# Shaping an antibody interface for a helix-turn-helix protein

The target is a helix-turn-helix protein from Actinomycetota: MDSSSSVSIGLRIASMRGFRRLTQEQLGGMVGVTKQTVSGWEHGKRTPDSDMLAKICRALDCSADYIIGLSDTPNGHFAGRA

The starting antibody Fv, with heavy (HC) and light (LC) chains each numbered sequentially: VH: QVQLQESGPGLVKPSETLSLTCTVSGGSISSFTQSWGWIRQPPGKGLEWIGSIIFIGTTNYNPSLKSRVTISVDTSKNQFSLKMNSMTAADTAVYYCARIGLIRVRIGDDLSTGAFFYWGQGTLVTVSS VL: QSALTQPPSVSGAPGQRVAISCTGSSANFGGGIIVHWYQQLPRTAPKLLIYGNNNRPSGVPDRFSGSQSGTSASLVITGLQPEDEADYFCQSFDSRGVADVFGTGTKVTVL

The predicted pose of the binder on its target:
């Protein structure tokens, strides 16, 4: 597992947002925060709490394992996948 | 230096399924800052993006093709693949695989966009009886 | 329309300057287009020429440059060479269609 800092989570948010071709303002709107808050996450200046991480993962249609660095392999061994 | 190579049949009968594989060498497919894409070009015509994938299996598809396209990844073989169902003569084209890098001009409101940094040589797929 | 519009062809003599436009709609490309450019020599795969408006990958001569204003972008070739005869495509993201899109393509002919 990557010993993730706020910077690593932020880079993964930015990477998945880029893959989905969303602006920071669009992602912020989807999860109920400002563009500045999304920028703070992506620069590693702030870390979303667990409730916000769930919203982010639903908005980006990706697993929390990816965002928090547990899935550097395909289909991480996180229980609950169906 | 990353290299990509398409492989698969050059001839597909109408209504059948195209299956292509892209083998990546000189770099790992498992990267959270890269994605992998399929593009096609009918003879004498322009380029059409088909879809993209990241190594964990998450995909984006061209809405006009989405109903019949599946892109998948096999990280153990450093490969990603394209399936396209219900092929017709209109699907005759050169099919390219490519590595997509994310481009951010600014972190703020910049829309993250992808550029196709490395392309395979392409494989011609003809749909004919 | 989700397409990026380019002139079908441009031409110039060796040493001249040519420019290729790439135009999207404001509805599809928002408050500014970010454009990448590809050169496709005959019977070859496209090659990335310019990315993120005006960045050149290693190995691309400095006679190639790009610019952007509003929903329009331009590729400029100065000191036109015979080997520059190719098809040129712009590419961006169409937010309305939620798709990566290529321009209609421009054939450059060196006279």

Every structure here is a computed model of the complex, and every binding outcome is a prediction rather than a measurement.

## The loops facing target Phe19, Arg21 and Tyr66

What happens when HC Ile53Lys in CDR-H2, HC Gly108Leu in CDR-H3 and LC Phe93Ser in CDR-L3 enter the starting design?

Result: The variant is predicted to destabilize the complex, so the starting design remains the template, meaning the best design so far. LC Phe93 rests against target Arg21, while HC Ile53 and Gly108 only graze target Phe19 and Gln24, respectively. Serine removes an aromatic surface suited to arginine, but the variant has no reliable pose to confirm that explanation.

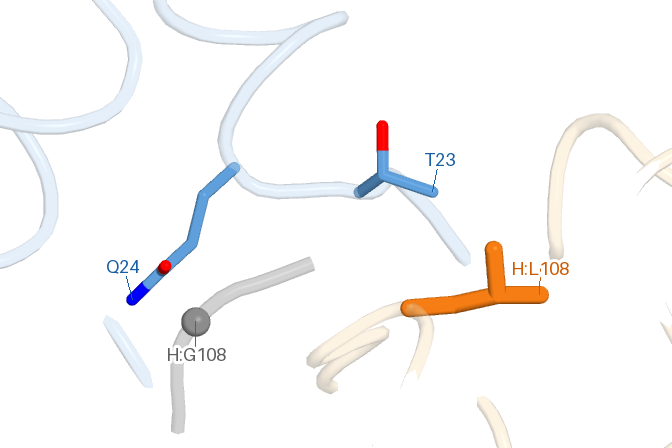
HC Gly108Leu overlaid on the template pose near target Thr23 and Gln24, with the old residue gray, the new one orange and the target blue. In every panel, a dashed line is a polar contact in that particular model; the text counts only contacts that most of the models share.

How do two amides fare, HC Leu111Asn in CDR-H3 and LC Asp100Gln in CDR-L3?

Result: They are predicted to destabilize the complex, and the template stays. HC Leu111 has no consistent target contact, whereas LC Asp100 forms a salt bridge with target Arg21. The variant cannot be placed confidently, but neutral glutamine cannot supply that charge pairing, a plausible cost.

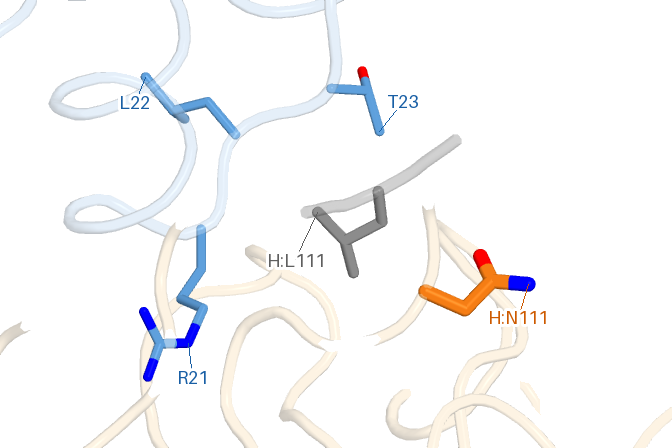
HC Leu111Asn overlaid on the template pose beside target Arg21, Leu22 and Thr23.

What about a mutation in each heavy-chain loop: HC Thr33Asn, Ile56Lys and Ser112Asn?

Result: The prediction is a destabilized complex, so none is kept. In the template, HC Thr33 brushes target Ser15, HC Ile56 leans on target Tyr66, and HC Ser112 meets target Gly18. Lysine may suit the tyrosine ring less well than compact, nonpolar isoleucine, though the new contacts are uncertain.

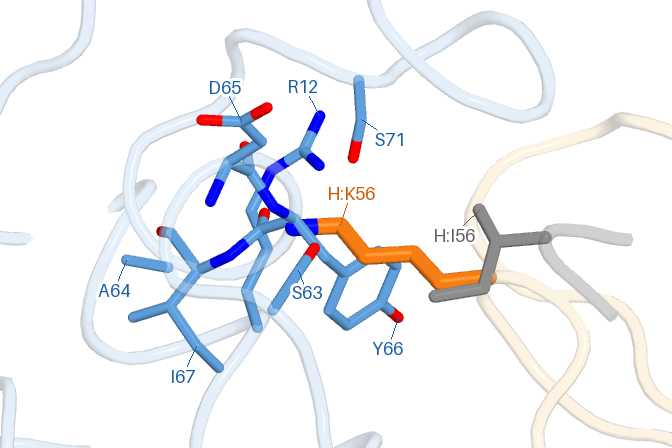
HC Ile56Lys overlaid on the template pose near target Arg12, Asp65 and Tyr66.

## The helical face from target Leu11 to Phe19

Does moving a side-chain branch matter, as in HC Ile54Leu in CDR-H2 and HC Ile103Leu in CDR-H3?

Result: This pair is predicted to stabilize the complex, and the variant becomes the template. HC Leu54 still covers target Met16 and Phe19, while HC Leu103 reaches target Ala14, where isoleucine had no steady partner.

The pose also shifts. HC Asp110 gains a salt bridge to target Arg17, and HC Thr113 settles against target Gly18. Meanwhile HC Phe55 leaves target Tyr66, and hydrogen bonds are lost from HC Thr59 to target Arg20 and from HC Asn60 to the target Phe19 backbone. Closer engagement of CDR-H3 may outweigh those losses.

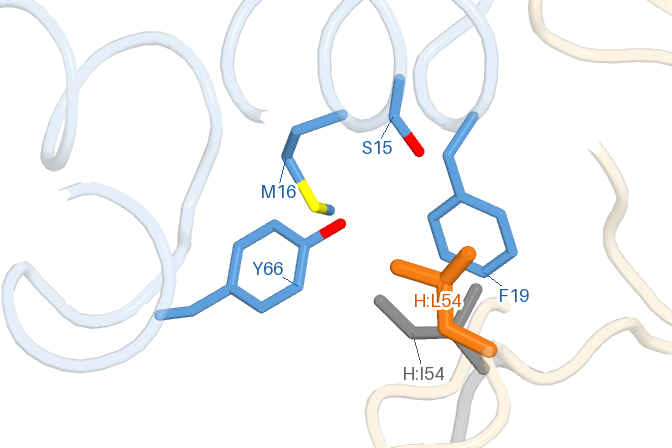
HC Ile54Leu with target Ser15, Met16, Phe19 and Tyr66.

What if one residue shrinks and another grows, with HC Ser35Gly in CDR-H1 and HC Leu54Tyr in CDR-H2?

Result: Strong destabilization is predicted, and the template holds. Both original residues lie against target Phe19, and HC Leu54 also touches target Met16. No dependable pose emerges, but glycine may withdraw support from the target ring while tyrosine crowds it.

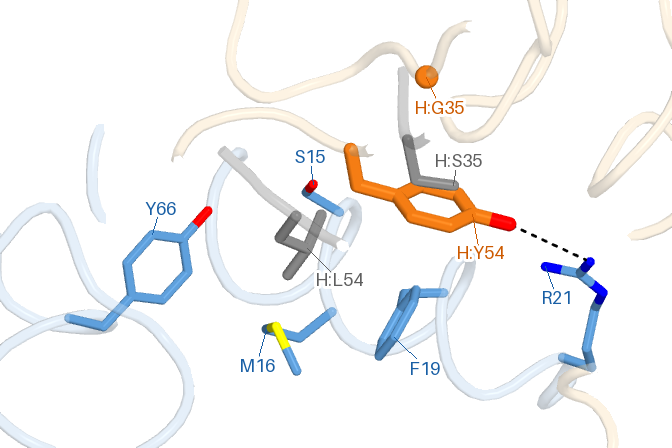
HC Leu54Tyr and Ser35Gly near target Met16, Phe19 and Tyr66.

How does the complex respond to HC Phe32Val in CDR-H1 together with LC Phe93Trp in CDR-L3?

Result: The mutations are predicted to stabilize it, and both join the template. HC Val32 keeps the contact with target Leu11 and the backbone hydrogen bond to target Ser15, but gives up target Arg12 and Tyr66. LC Trp93 stays against target Arg21, and HC Ile56 gains target Asp72. The broader indole may suit arginine better, although neither mutation can be credited alone.

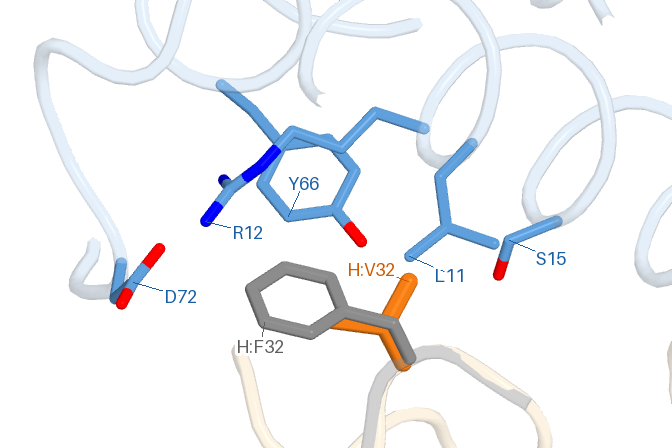
HC Phe32Val with target Leu11, Arg12, Ser15 and Tyr66.

## Around target Arg17, Arg20 and Arg21

What comes of two long, charged side chains, HC Ile56Arg and LC Asp100Glu?

Result: They are predicted to destabilize the complex severely and are dropped. HC Ile56 sits against target Tyr66 and Asp72, and LC Asp100 pairs with target Arg21. With no trustworthy pose, the causes are inferred: arginine may disrupt the packing, and glutamate may hold the same charge at an awkward distance.

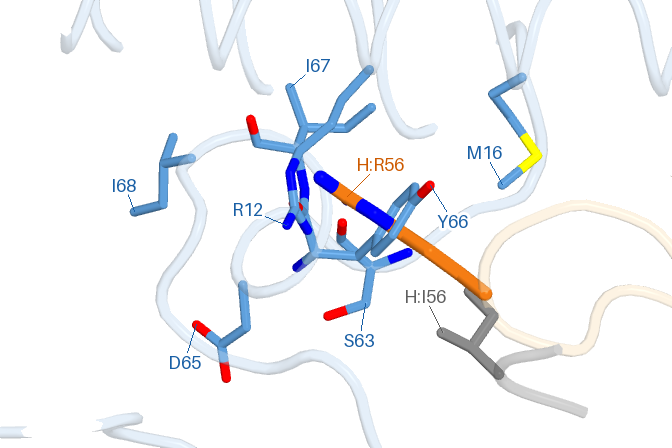
HC Ile56Arg overlaid on the template pose near target Arg12, Asp65 and Tyr66.

Suppose CDR-H2 takes HC Asn60Val while CDR-H3 takes HC Gly108Asp: what follows?

Result: The modelled complex is greatly destabilized, leaving the template unchanged. HC Asn60 touches target Phe19 and hydrogen bonds to its backbone and to target Arg20, whereas a valine side chain cannot hydrogen bond. HC Gly108 skims target Gln24 and His43, where aspartate might not fit. The variant's own geometry is unresolved.

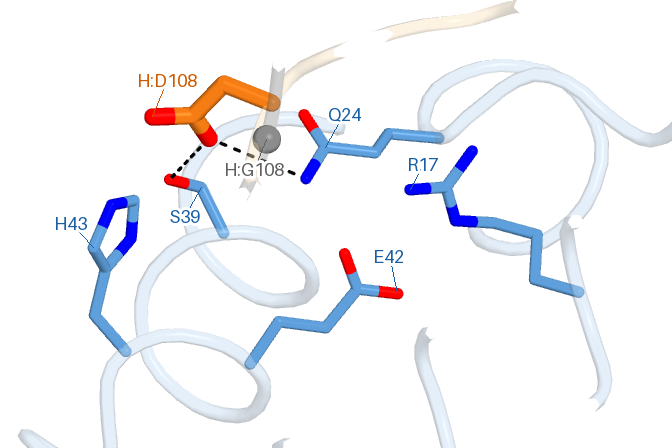
HC Gly108Asp near target Arg17, Gln24, Glu42 and His43.

What do the conservative CDR-H3 mutations HC Leu102Val and Asp110Glu do?

Result: Together they are predicted to destabilize the complex, so neither carries forward. HC Val102 retains target Phe19 but trades target Ser15 for Gly18. HC Glu110 keeps the salt bridge to target Arg17, adds packing against target Thr23 and Gln24, and hydrogen bonds to the latter's backbone. Elsewhere, HC Phe55 loses target Asp72. These mixed gains and losses do not clearly explain the outcome.

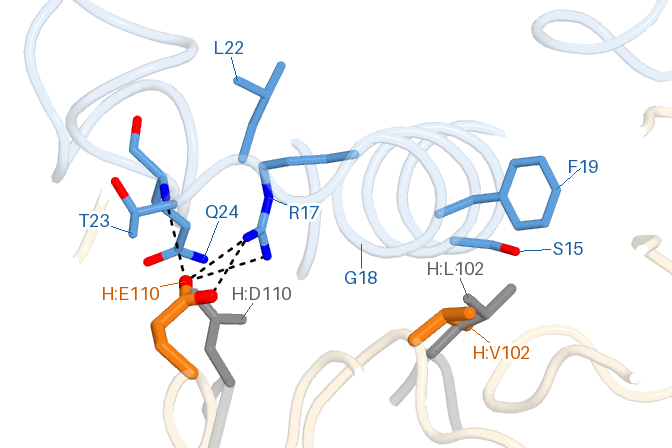
HC Leu102Val and Asp110Glu with target Ser15, Arg17, Phe19 and Gln24.

And if HC Asp110Glu comes with HC Ile56Lys and Leu102Phe instead?

Result: A large destabilization is predicted, and the template stands. No clear pose shows whether the bridge from HC residue 110 to target Arg17 survives. Phenylalanine may be too bulky where HC Leu102 meets target Ser15 and Phe19, and lysine again replaces the isoleucine beside target Tyr66 and Asp72.

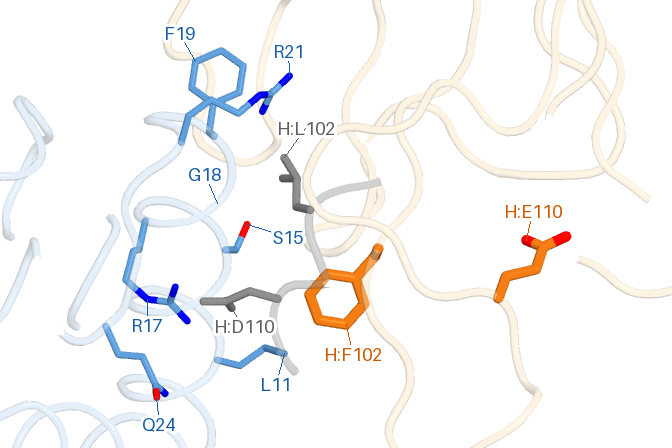
HC Leu102Phe and Asp110Glu overlaid on the template pose near target Ser15, Arg17 and Phe19.

How do the adjacent CDR-H2 mutations HC Thr59Glu and Asn60Trp play out?

Result: The pair is predicted to destabilize the complex sharply and is set aside. HC Thr59 makes only glancing contact with target Phe19 and Arg20, while HC Asn60 hydrogen bonds to both. Tryptophan probably cannot reproduce the small amide's geometry, though the variant's placement is uncertain.

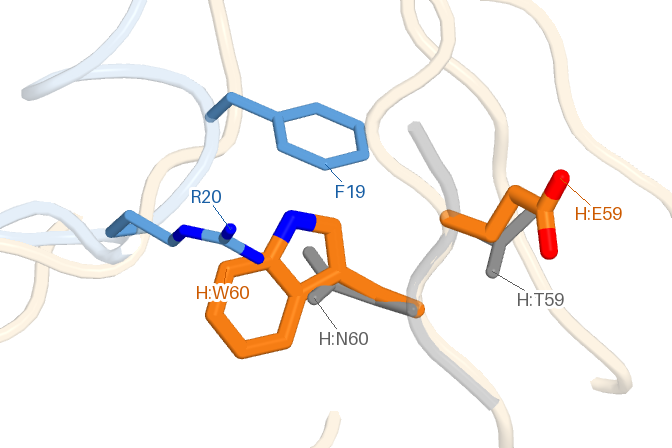
HC Asn60Trp and Thr59Glu overlaid on the template pose beside target Phe19 and Arg20.

What is the effect of HC Phe55Arg and Asn60Pro in CDR-H2, plus HC Leu103Phe in CDR-H3?

Result: The computed complex is strongly destabilized, and the template is retained. HC Phe55 normally meets target Asp72, and HC Leu103 lies along target Leu11 and Ala14. Proline removes the amide that engages target Phe19 and Arg20, and it constrains the backbone. Without a reliable pose, any of these mutations could be responsible.

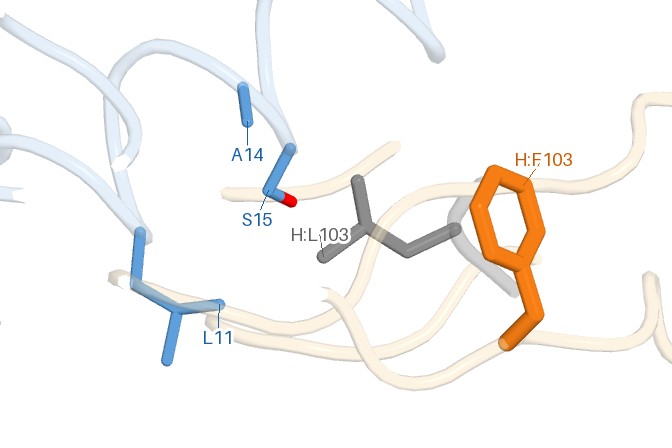
HC Leu103Phe overlaid on the template pose near target Leu11, Ala14 and Ser15.

Where do two nonpolar replacements lead, HC Gly108Ala and LC Asp100Leu?

Result: They are predicted to destabilize the complex greatly, and neither is adopted. Leucine cannot form the salt bridge to target Arg21. Alanine adds just a methyl near target Gln24 and His43, but it could restrict a loop shape that glycine permits. The new contacts cannot be assigned.

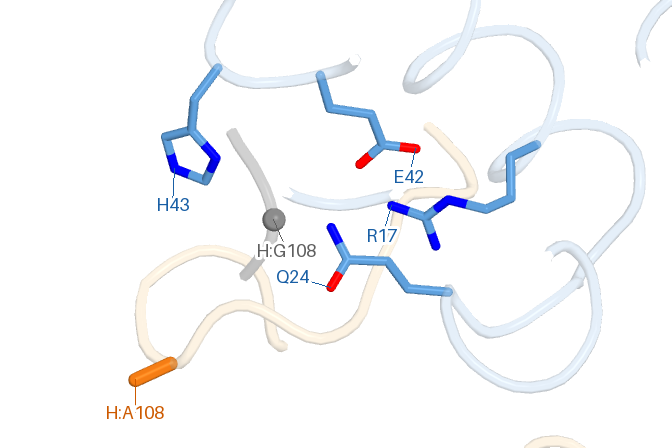
HC Gly108Ala overlaid on the template pose near target Arg17, Gln24 and His43.

## Target Phe19 and its surroundings

What does trimming to valine do, with HC Leu54Val in CDR-H2 and HC Ile107Val in CDR-H3?

Result: It is predicted to destabilize the complex heavily, so the template remains. HC Val54 keeps target Phe19 but exchanges target Met16 for Pro74. HC Val107 preserves the backbone hydrogen bond to target His43 while losing target Leu11 and Glu42. As the pose shifts, HC Val32 moves from target Leu11 and Ser15 to Tyr66 and Asp72, and HC Ser35 leaves target Phe19. The shorter side chains seem to loosen the modelled grip on the helix.

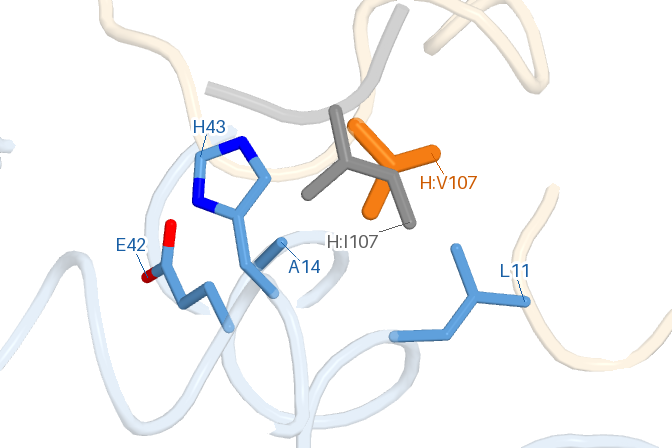
HC Ile107Val with target Leu11, Ala14, Glu42 and His43.

What happens with HC Ser30Ile, Thr58Ser and Ser112Leu, spread across the heavy-chain loops?

Result: The combination is predicted to stabilize the complex and becomes the template. HC positions 30 and 112 lack steady target contacts both before and after. HC Ser58 brushes target Phe19 and Arg20, as threonine does, and now Met16 too. Elsewhere, HC Phe55 regains target Tyr66 and LC Val98 gains target Arg20, while HC Ile56 loses target Asp72 and HC Ile107 loses its hydrogen bond to target His43. The mutated residues' own contacts explain little, so the effect may be indirect.

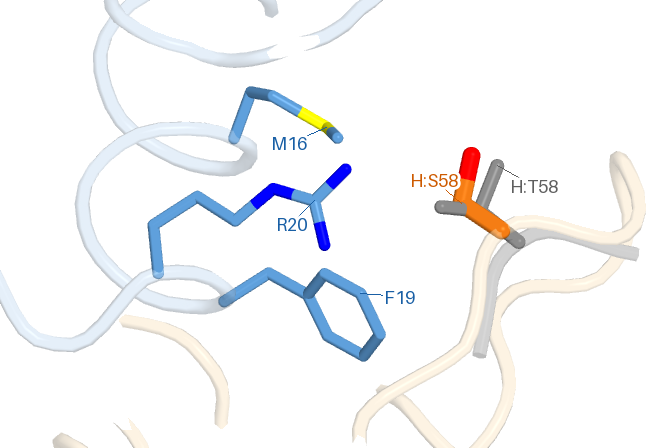
HC Thr58Ser with target Met16, Phe19 and Arg20.

How does CDR-H2 respond to HC Ile53Lys and Ser58Trp?

Result: Severe destabilization is predicted, and both are discarded. HC Ile53 lightly touches target Phe19, and HC Ser58 skirts target Met16, Phe19 and Arg20. Light contact need not mean spare room: tryptophan may crowd this patch, or lysine may disturb the loop. No convincing pose separates these possibilities.

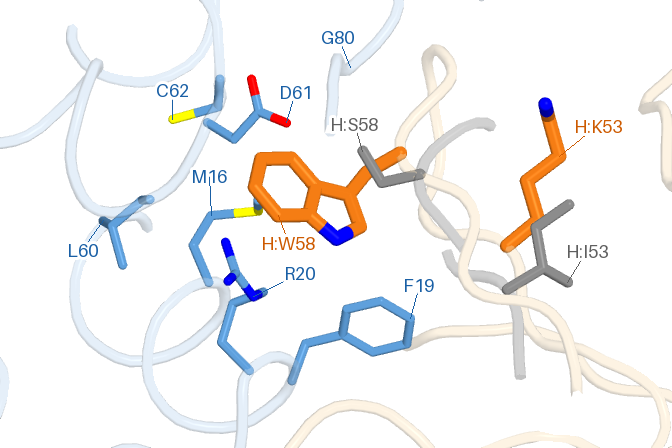
HC Ser58Trp and Ile53Lys near target Met16, Phe19 and Arg20.

What if HC Thr59Glu is paired with LC Val98Thr in CDR-L3?

Result: This variant is predicted to destabilize the complex and does not replace the template. HC residue 59 keeps its backbone hydrogen bond to target Arg20, and HC Leu112 gains target Arg17. However, LC Val98 nestles against target Arg20 and Arg21, whereas threonine only grazes the former. Exchanging a methyl for a hydroxyl may cost useful packing.

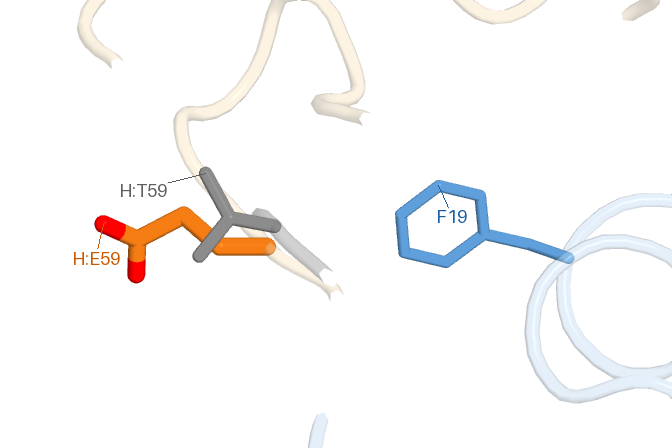
HC Thr59Glu beside target Phe19.

What do amides bring at HC Ser52Gln in CDR-H2 and HC Leu102Asn in CDR-H3?

Result: The prediction is a destabilized complex, and the template is kept. HC Gln52 meets target Phe19 more fully than serine does. HC Asn102 retains target Phe19 and adds a hydrogen bond to target Arg21, but loses target Ser15. HC Leu103 also leaves that serine, and LC Val98 leaves target Arg20. The new polar contact may not repay the lost nonpolar packing.

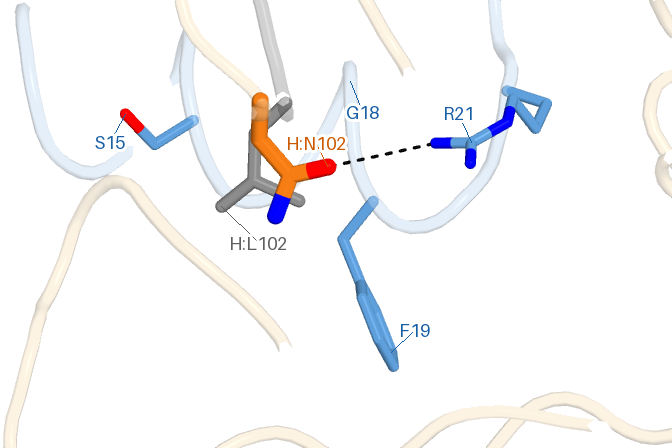
HC Leu102Asn with target Ser15, Gly18, Phe19 and Arg21.

## The whole interface

The best design carries HC Ser30Ile, Phe32Val, Ile54Leu, Thr58Ser, Ile103Leu and Ser112Leu, with LC Phe93Trp. Together they are predicted to stabilize the complex greatly relative to the start, and the modelled interface is moderately confident.

Its sequence is: VH: QVQLQESGPGLVKPSETLSLTCTVSGGSIISVTQSWGWIRQPPGKGLEWIGSILFIGSTNYNPSLKSRVTISVDTSKNQFSLKMNSMTAADTAVYYCARIGLLRVRIGDDLLTGAFFYWGQGTLVTVSS VL: QSALTQPPSVSGAPGQRVAISCTGSSANFGGGIIVHWYQQLPRTAPKLLIYGNNNRPSGVPDRFSGSQSGTSASLVITGLQPEDEADYFCQSWDSRGVADVFGTGTKVTVL

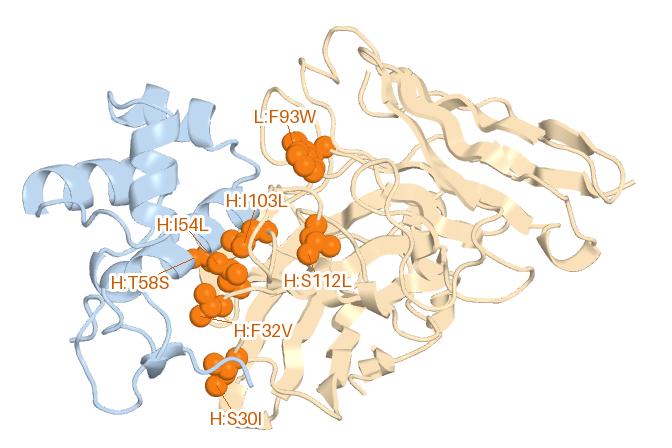
The final complex, with the target pale blue, the binder pale orange and side chains that differ from the start as orange spheres.

What does this target want from a binder? Because mutations always come in groups here, preferences at single positions are inferences.

The predictions favor medium-sized aliphatic side chains along the target helix: HC Val32 at target Leu11 and Arg12, HC Leu54 at target Met16 and Phe19, HC Leu102 at target Ser15 and Phe19, and HC Leu103 at target Ala14 and Ser15. Nonpolar HC Phe55 and Ile56 cover target Tyr66. Small polar residues complete the site around target Phe19, with HC Ser35 against it and HC Asn60 hydrogen bonding to its backbone and to target Arg20.

At the target's arginines, they favor both opposite charge and packing. HC Asp110 pairs with target Arg17 and LC Asp100 with target Arg21, while LC Trp93 covers that same arginine and LC Val98 spans target Arg20 and Arg21.

They disfavor variants that put positive charge at HC 53, 55 or 56, introduce aromatic bulk at HC 54, 58, 60, 102 or 103, shorten HC Leu54 or Leu102, or replace HC Asn60, HC Gly108 or LC Asp100.